User: A tryptophan on a helix is the most distinctive residue of this site on a YlxR family protein from a Chloroflexota bacterium. What makes a nanobody suit the surface around it?

The target: MVLGGARGGPPRKHPVRSCVACRTARDKRELVRIVRTPDRRVVIDPTGRVAGRGAYLCADGSCWKVALQKGTITRALSTQLPPELVEHLNAGPVAREQGLGD

The starting nanobody: EVQLQASGGGFVQPGGSLRLSCAASGSISNLGAVGWFRQAPGKEREFVSAITTVGETESYYADSVKGRFTISRDNSKNTVYLQMNSLRAEDTATYYCAPIYRSGNRFRAIYWGQGTQVTVSS

Here is the predicted structure of the unmutated complex.
């Protein structure tokens, strides 16, 4: 049986993803995406649209050190993390700093 | 470990121009994005501009600087530039560059180095 659009139209809310460290499902706006790009860069996605394999972490930083310690990001992306990203994740989210903007 | 150092500040008259440099001690393509922020005495640090260093190049500007400031990068020199034209007194501040990431709809800086002073005064 084909159940395509019979499940209803797209919701208006943001997609939900799970944090790779704590496995909590959250609105994508509550997560940061770490992307492995086709040219082998691994960064926090600066636009939300960078092509590549992605893994999500809680944006509040609560899971970042655990993710590093347990290797959950490395496992999800099948790659080692560059030192710049490791330094970033150890430093935590900017929510504790000023200078936010878009 | 990559360190970012801002330079190029100075004294300039209203209407003048300056180009700031943000030099990295290593490759900027591993940072994802670099942003410029500024802080005037007694004010909170505020976002000025950002440029991506991975994927397609994208640039972002605070409304207060759109049309006057241009951000760019030179990957061969691991440097990000901020060309500031039509400078005004309200642009007077210490300018900082920093690695940034996206969280929700906002850019956030991870850490701050020393800034470079821009003073716009007649």
């Amino acid at each position: 049986m084909v159940l395509g659009g019979a499940r209803g139209g797209p919701p208006r809310k943001h997609p939900v993803r799970s944090c790779v460290a704590c496995r909590t499902a959250r609105d994508k706006r509550e997560l940061v995406r770490i992307v492995r790009t086709p040219d082998r860069r691994v960064v926090i996605d600066p636009t939300g649209r960078v092509a590549g394999r992605g893994a999500y972490l809680c944006a509040d930083g609560s899971c970042w050190k655990v993710a590093l310690q347990k290797g959950t990001i490395t496992r999800a992306l099948s790659t080692q993390l560059p030192p710049e990203l490791v330094e970033h994740l150890n430093a935590g989210p900017v929510a504790r700093e000023q200078g936010l903007g878009d | 470990e990559v360190q970012l150092q801002a330079s190029g500040g100075g004294f300039v008259q209203p209407g003048g121009s300056l180009r700031l440099s943000c030099a990295a001690s290593g490759s900027i393509s591993n940072l994802g994005a670099v942003g410029w922020f500024r802080q005037a005495p007694g004010k909170e640090r505020e976002f000025v501009s950002a440029i991506t260093t991975v994927g397609e190049t994208e640039s972002y500007y605070a409304d207060s600087v759109k049309g006057r400031f241009t951000i760019s990068r030179d990957n061969s020199k691991n440097t990000v530039y901020l060309q500031m034209n039509s400078l005004r007194a309200e642009d007077t501040a210490t300018y900082y560059c920093a690695p940034i990431y996206r969280s929700g709809n906002r850019f956030r800086a991870i850490y701050w180095g020393q800034g470079t002073q821009v003073t716009v005064s007649s």

Model: The structures and changes in binding described here are all predictions, not measurements. Numbering is sequential along each chain, without an antibody scheme. The tryptophan is the target's Trp64, and the site also includes helical His88, strand residue Ile44 and a loop carrying Pro46. Each design is compared with the reference, the best nanobody so far.

User: What does Arg102Asn/Gly104Leu in CDR3 do?

Model: It is predicted to diminish binding. Arg102 lies against the target's Pro46 and Thr47 and hydrogen bonds to the Thr47 backbone, while the shorter asparagine keeps only Pro46. Leu104 makes fuller contact with the target's Arg29, and a repulsion from its Arg49 disappears, but these gains apparently fall short. The start remains the reference.

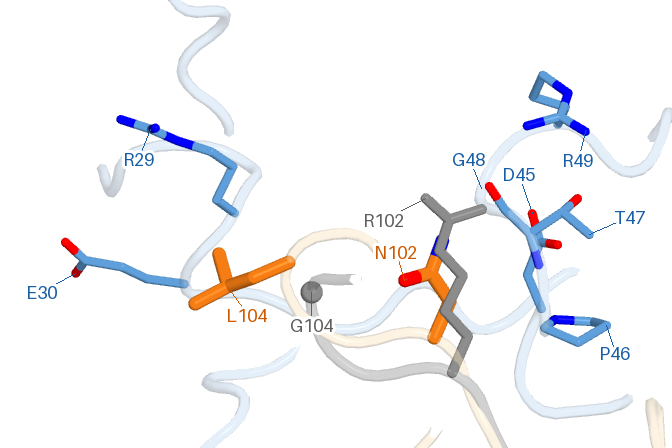
Arg102Asn/Gly104Leu near the target's Arg29, Pro46 and Thr47, with old side chains gray, new ones orange and target residues blue. Only one of the repeated predictions is pictured each time, with dashes for its possible hydrogen bonds; the text goes by what most predictions agree on, which may be fewer bonds.

User: And Asn30Phe/Thr52Glu, in CDR1 and CDR2?

Model: Binding is predicted to diminish sharply, with no reliable placement for the nanobody. Asn30 hydrogen bonds to the target's Arg41, which phenylalanine's side chain cannot do. Thr52 rests on the target's Pro46, a nonpolar ring that offers little to a charged glutamate. Either mutation could be responsible.

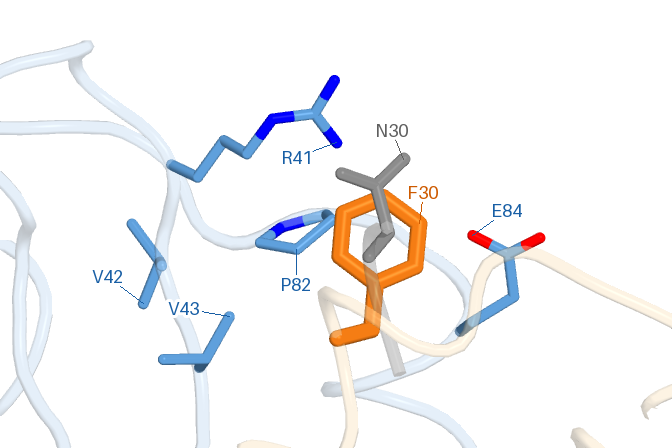
Asn30Phe beside the target's Arg41, Val43 and Glu84.

User: What about Asn30Lys/Phe107His?

Model: This too is predicted to diminish binding greatly, and the complex becomes uncertain. Lysine would put a positive charge beside the target's Arg41, in place of a hydrogen bond. Phe107 in CDR3 only grazes the target's Pro46 and Leu100, so its contacts explain little.

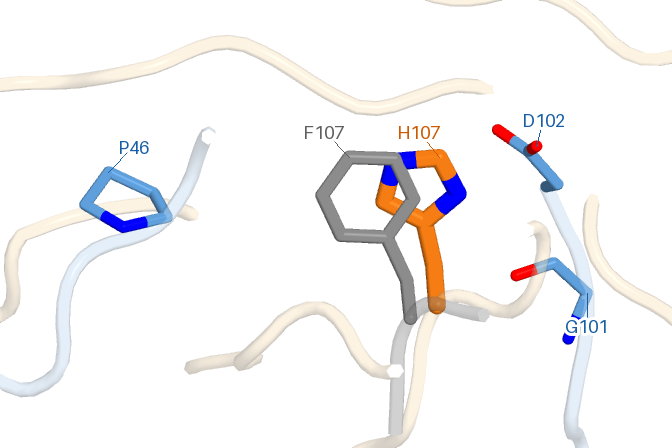
Phe107His, laid onto the reference pose, near the target's Pro46, Gly101 and Asp102.

User: How does Thr52Ser/Ile110Phe fare?

Model: The pair is predicted to boost binding and becomes the reference. Ser52 keeps the contact with the target's Pro46. In CDR3, Ile110 meets only the target's His88, whereas phenylalanine also reaches Ile44 and Trp64. A broad aromatic ring plausibly suits this cluster of rings and nonpolar surface, though neither mutation is tried alone.

The pose also shifts. The binder's Val54, Glu58 and Pro99 gain contact with the target's Val50, Thr47 and His88, respectively, while its Asn30, Tyr101 and Arg102 loosen from Glu84, His88 and Pro46.

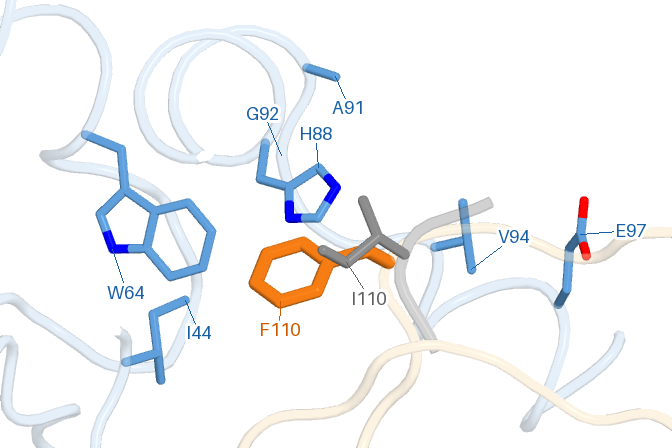
Ile110Phe among the target's Ile44, Trp64 and His88.

User: What happens with Tyr101Leu/Ser103Ala in CDR3?

Model: They are predicted to diminish binding steeply, leaving no trustworthy pose. In the reference, Tyr101 nestles among the target's Val32, Ala59, Trp64 and Pro93 and hydrogen bonds to the Ala59 backbone. Leucine has neither ring nor hydroxyl. Ser103 only brushes the target's Arg29 and Ala59, so losing the tyrosine is the likelier cause.

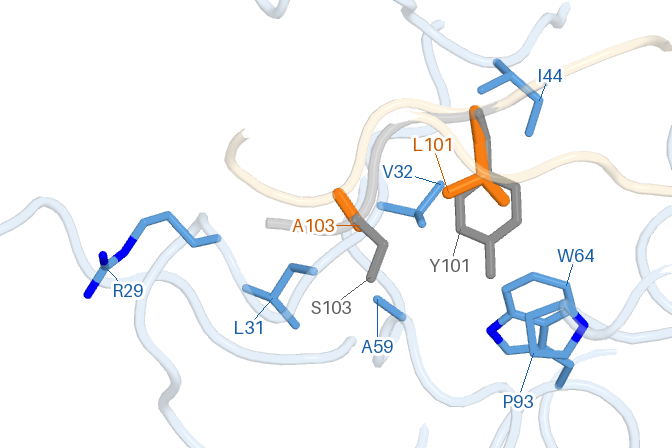
Tyr101Leu/Ser103Ala with the target's Arg29, Val32, Ala59 and Trp64.

User: And Tyr101Ile/Ser103Gly?

Model: Again the mutations are predicted to diminish binding greatly, with the placement in doubt. Isoleucine is nonpolar but too short to copy tyrosine's reach, and its side chain offers no hydrogen bond to the target's Ala59. Glycine may also make the loop floppier.

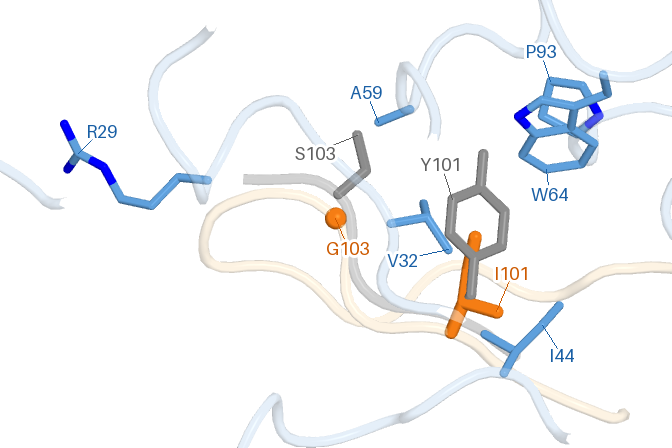
Tyr101Ile/Ser103Gly near the target's Val32, Ala59, Trp64 and Pro93.

User: What does Leu31Ala/Tyr111Arg do?

Model: It is predicted to diminish binding, so the reference stands. Leu31 in CDR1 lightly touches the target's His88, and alanine makes no lasting contact. Tyr111 in CDR3 skims the target's His88 and Val94, while arginine here skims only Val94. Both positions lose touch with His88, although such faint contacts are a thin explanation.

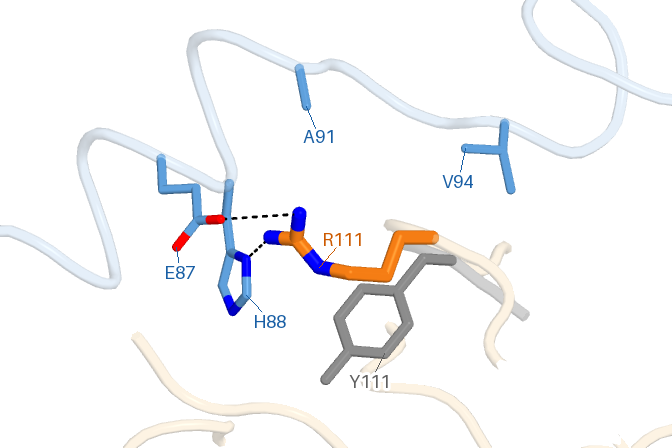
Tyr111Arg near the target's Glu87, His88 and Val94.

User: How about Ser52Leu/Tyr101Met?

Model: The combination is predicted to diminish binding severely and yields no dependable complex. Leucine may crowd the target's Pro46, where serine fits. Flexible methionine lacks both tyrosine's flat face against the target's Trp64 and its hydroxyl for the Ala59 backbone.

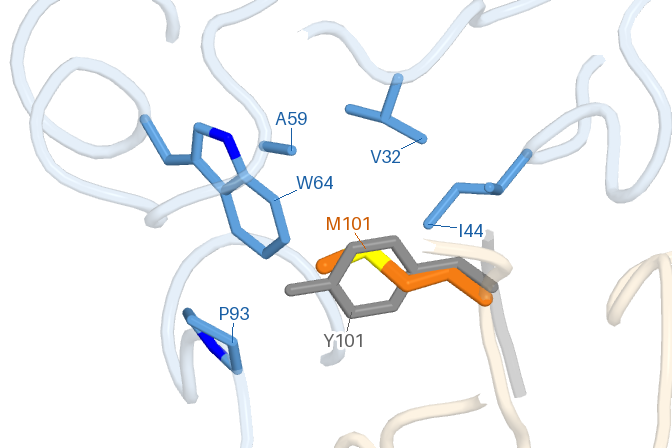
Tyr101Met among the target's Val32, Ile44, Ala59 and Trp64.

User: What comes of Phe107Asp/Phe110His?

Model: Binding is predicted to diminish greatly, and the pose is unresolved. Histidine keeps a ring at position 110, but a smaller, more polar one that probably suits the target's Ile44 and Trp64 less well. Phe107 only grazes the target's Gln98, though replacing it with a charge could disturb CDR3 itself.

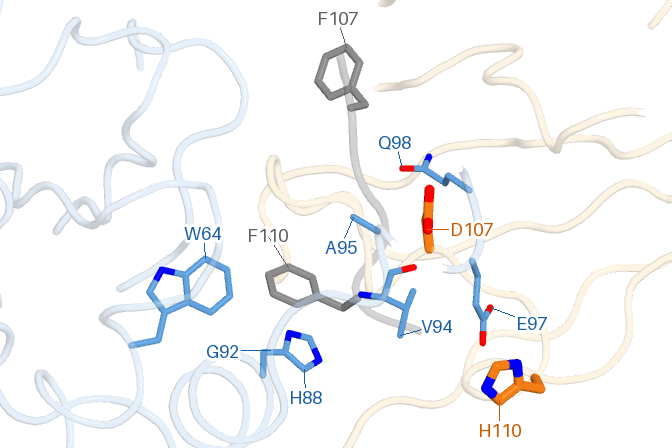
Phe107Asp/Phe110His, laid onto the reference pose, near the target's Trp64, His88 and Gln98.

User: And Tyr101Arg/Tyr111Phe?

Model: These are predicted to diminish binding sharply, without a credible arrangement of the chains. Arginine would bring a charge into the largely nonpolar pocket around the target's Val32 and Trp64. That seems more disruptive than removing a hydroxyl from Tyr111, which has only faint contacts.

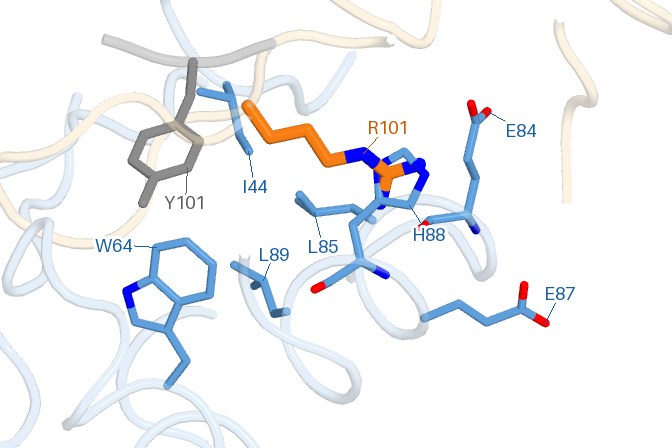
Tyr101Arg, laid onto the reference pose, with the target's Ile44, Trp64 and His88.

User: What about Asn30Ser/Gly32Pro in CDR1?

Model: They are predicted to diminish binding heavily, and the placement is uncertain. In this reference, Asn30 sits lightly by the target's Arg41, Val43 and Glu84, and Gly32 by its Ile44 and Pro46. These contacts hardly account for the result, but proline's rigid backbone may forbid a loop shape that glycine allows.

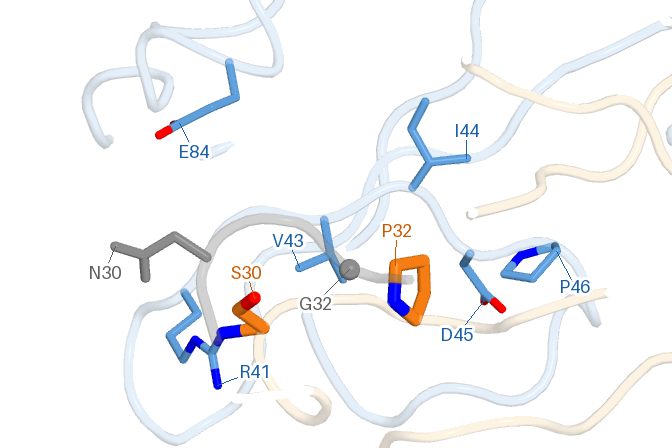
Asn30Ser/Gly32Pro near the target's Arg41, Ile44 and Pro46.

User: How does Gly104Leu/Phe107Leu fare?

Model: It is predicted to diminish binding greatly, and no convincing pose emerges. Gly104 forms a backbone-to-backbone hydrogen bond with the target's Arg29, and a side chain might hinder the turn that permits it. Phe107 has little target contact to lose, yet every design replacing it does poorly, so it may support the loop.

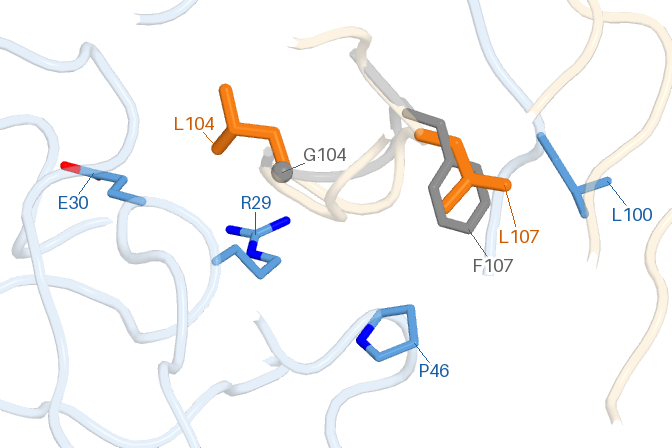
Gly104Leu/Phe107Leu near the target's Arg29, Pro46 and Leu100.

User: What does Ser103Ala/Arg106Val in CDR3 do?

Model: This pair is predicted to boost binding and becomes the reference. Ala103 brushes the target's Arg29 and Ala59 just as serine does. Arg106 has no stable partner, while valine lightly touches the target's Leu100, and the binder's Ala33 eases off the target's Pro46. The contacts do not really explain the gain. Tolerance of Ala103 does point to Tyr101Leu as the trouble in their earlier pairing.

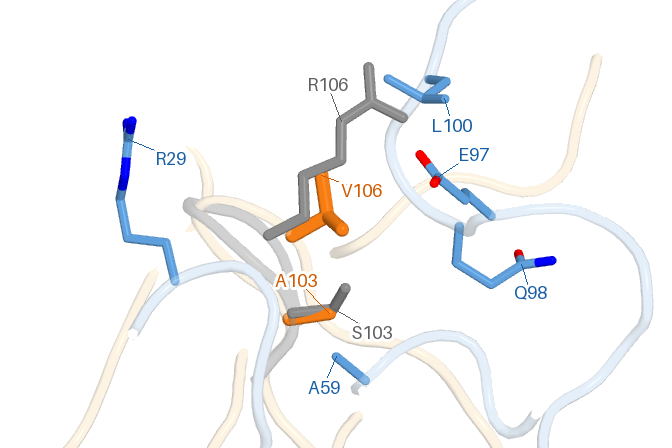
Ser103Ala/Arg106Val near the target's Arg29, Ala59 and Leu100.

User: And Leu31Val/Phe110Met?

Model: Binding is predicted to diminish steeply, with no reliable pose. Methionine is nonpolar but lacks the flat ring that Phe110 sets against the target's Ile44, Trp64 and His88. Valine also shortens a side chain that just reaches the target's His88, so both may contribute.

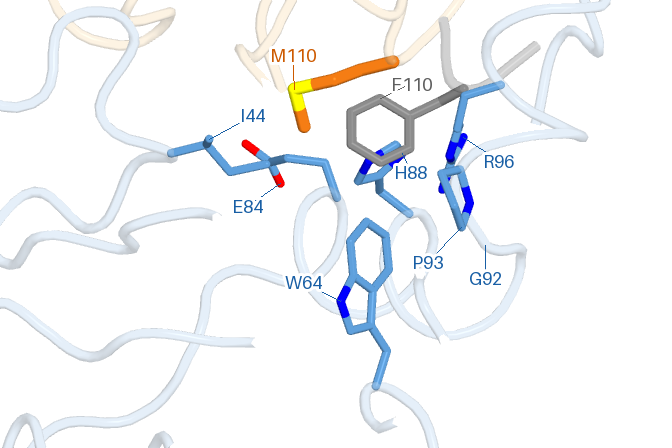
Phe110Met among the target's Ile44, Trp64 and His88.

User: What happens with Val106Arg/Tyr111Arg?

Model: Together they are predicted to boost binding, giving a new reference. Restoring Arg106 gives up the light touch on the target's Leu100. Arg111 now hydrogen bonds to the target's His88, which tyrosine only skims, and the binder's Arg108 gains a hydrogen bond to the target's Val94 backbone. These bonds probably drive the gain. Arg111 makes no such bond in the earlier design with Leu31Ala, so its value seems to depend on its surroundings.

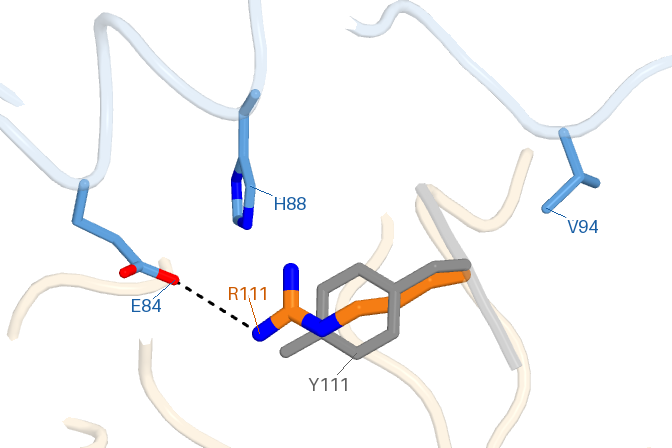
Tyr111Arg beside the target's Glu84, His88 and Val94.

User: How about Ser52Val/Tyr101Phe?

Model: The pair is predicted to diminish binding greatly. Phe101 still meets the target's Val32, Trp64 and Pro93, but loses Ile44 and Ala59, including the backbone hydrogen bond. Val52 stays against the target's Pro46, while the binder's Glu58 loses contact with Thr47. The tyrosine hydroxyl therefore looks important, though valine may share the blame.

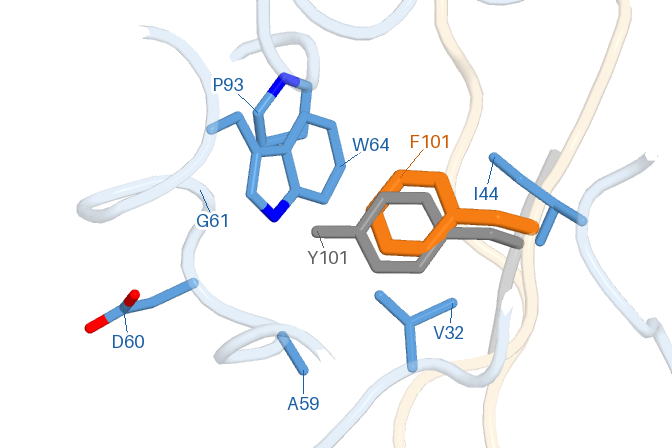
Tyr101Phe with the target's Val32, Ala59, Trp64 and Pro93.

User: And Ala33Val/Ala103Ile?

Model: They are predicted to diminish binding sharply and leave the complex in doubt. Ala33 in CDR1 just reaches the target's Pro46, and Ala103 its Arg29 and Ala59. Branched side chains may be too bulky there or may distort the loops. The reference is unchanged.

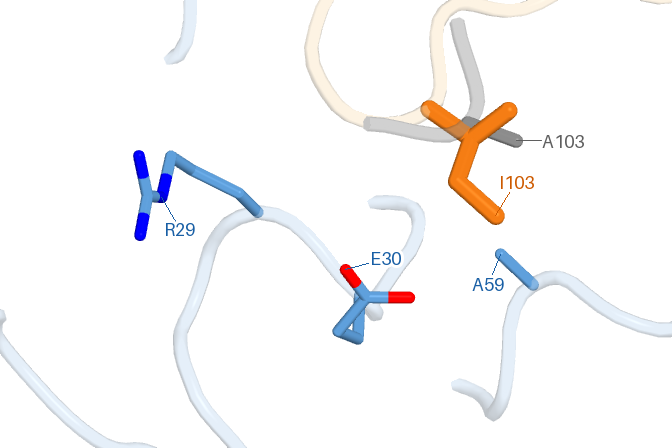
Ala103Ile near the target's Arg29, Glu30 and Ala59.

User: Which design is best overall, and what does this target want?

Model: The best carries Thr52Ser/Ser103Ala/Ile110Phe/Tyr111Arg. It is predicted to boost binding greatly over the start, and its interface is modelled with confidence.

Its sequence: EVQLQASGGGFVQPGGSLRLSCAASGSISNLGAVGWFRQAPGKEREFVSAISTVGETESYYADSVKGRFTISRDNSKNTVYLQMNSLRAEDTATYYCAPIYRAGNRFRAFRWGQGTQVTVSS

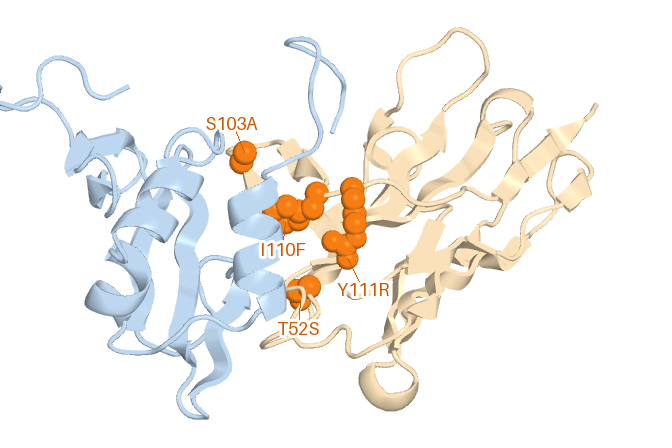
The whole final complex, with the target pale blue, the binder pale orange and side chains that differ from the start as orange spheres.

The predictions favor two aromatic binder residues against the target's Trp64 and Ile44. Tyr101 fills the pocket by the target's Val32 and Pro93 and hydrogen bonds to its Ala59 backbone, while Phe110 extends to its His88. Around them, the favored binder residues are Arg111 bonding to the target's His88, Arg108 bonding to its Val94 backbone and pairing with Asp102, Asn30 bonding to its Arg41, and Glu58 pairing with its Arg49. The target's Pro46 appears to suit small Ser52, flanked by nonpolar Val54.

Since mutations come in pairs, individual effects remain inferences. The predictions disfavor replacing Tyr101, even with phenylalanine, putting histidine or methionine at binder position 110, and adding bulk or charge at 52. They also favor keeping the binder's Leu31 and Phe107, glycines at 32 and 104, and small side chains at 33 and 103.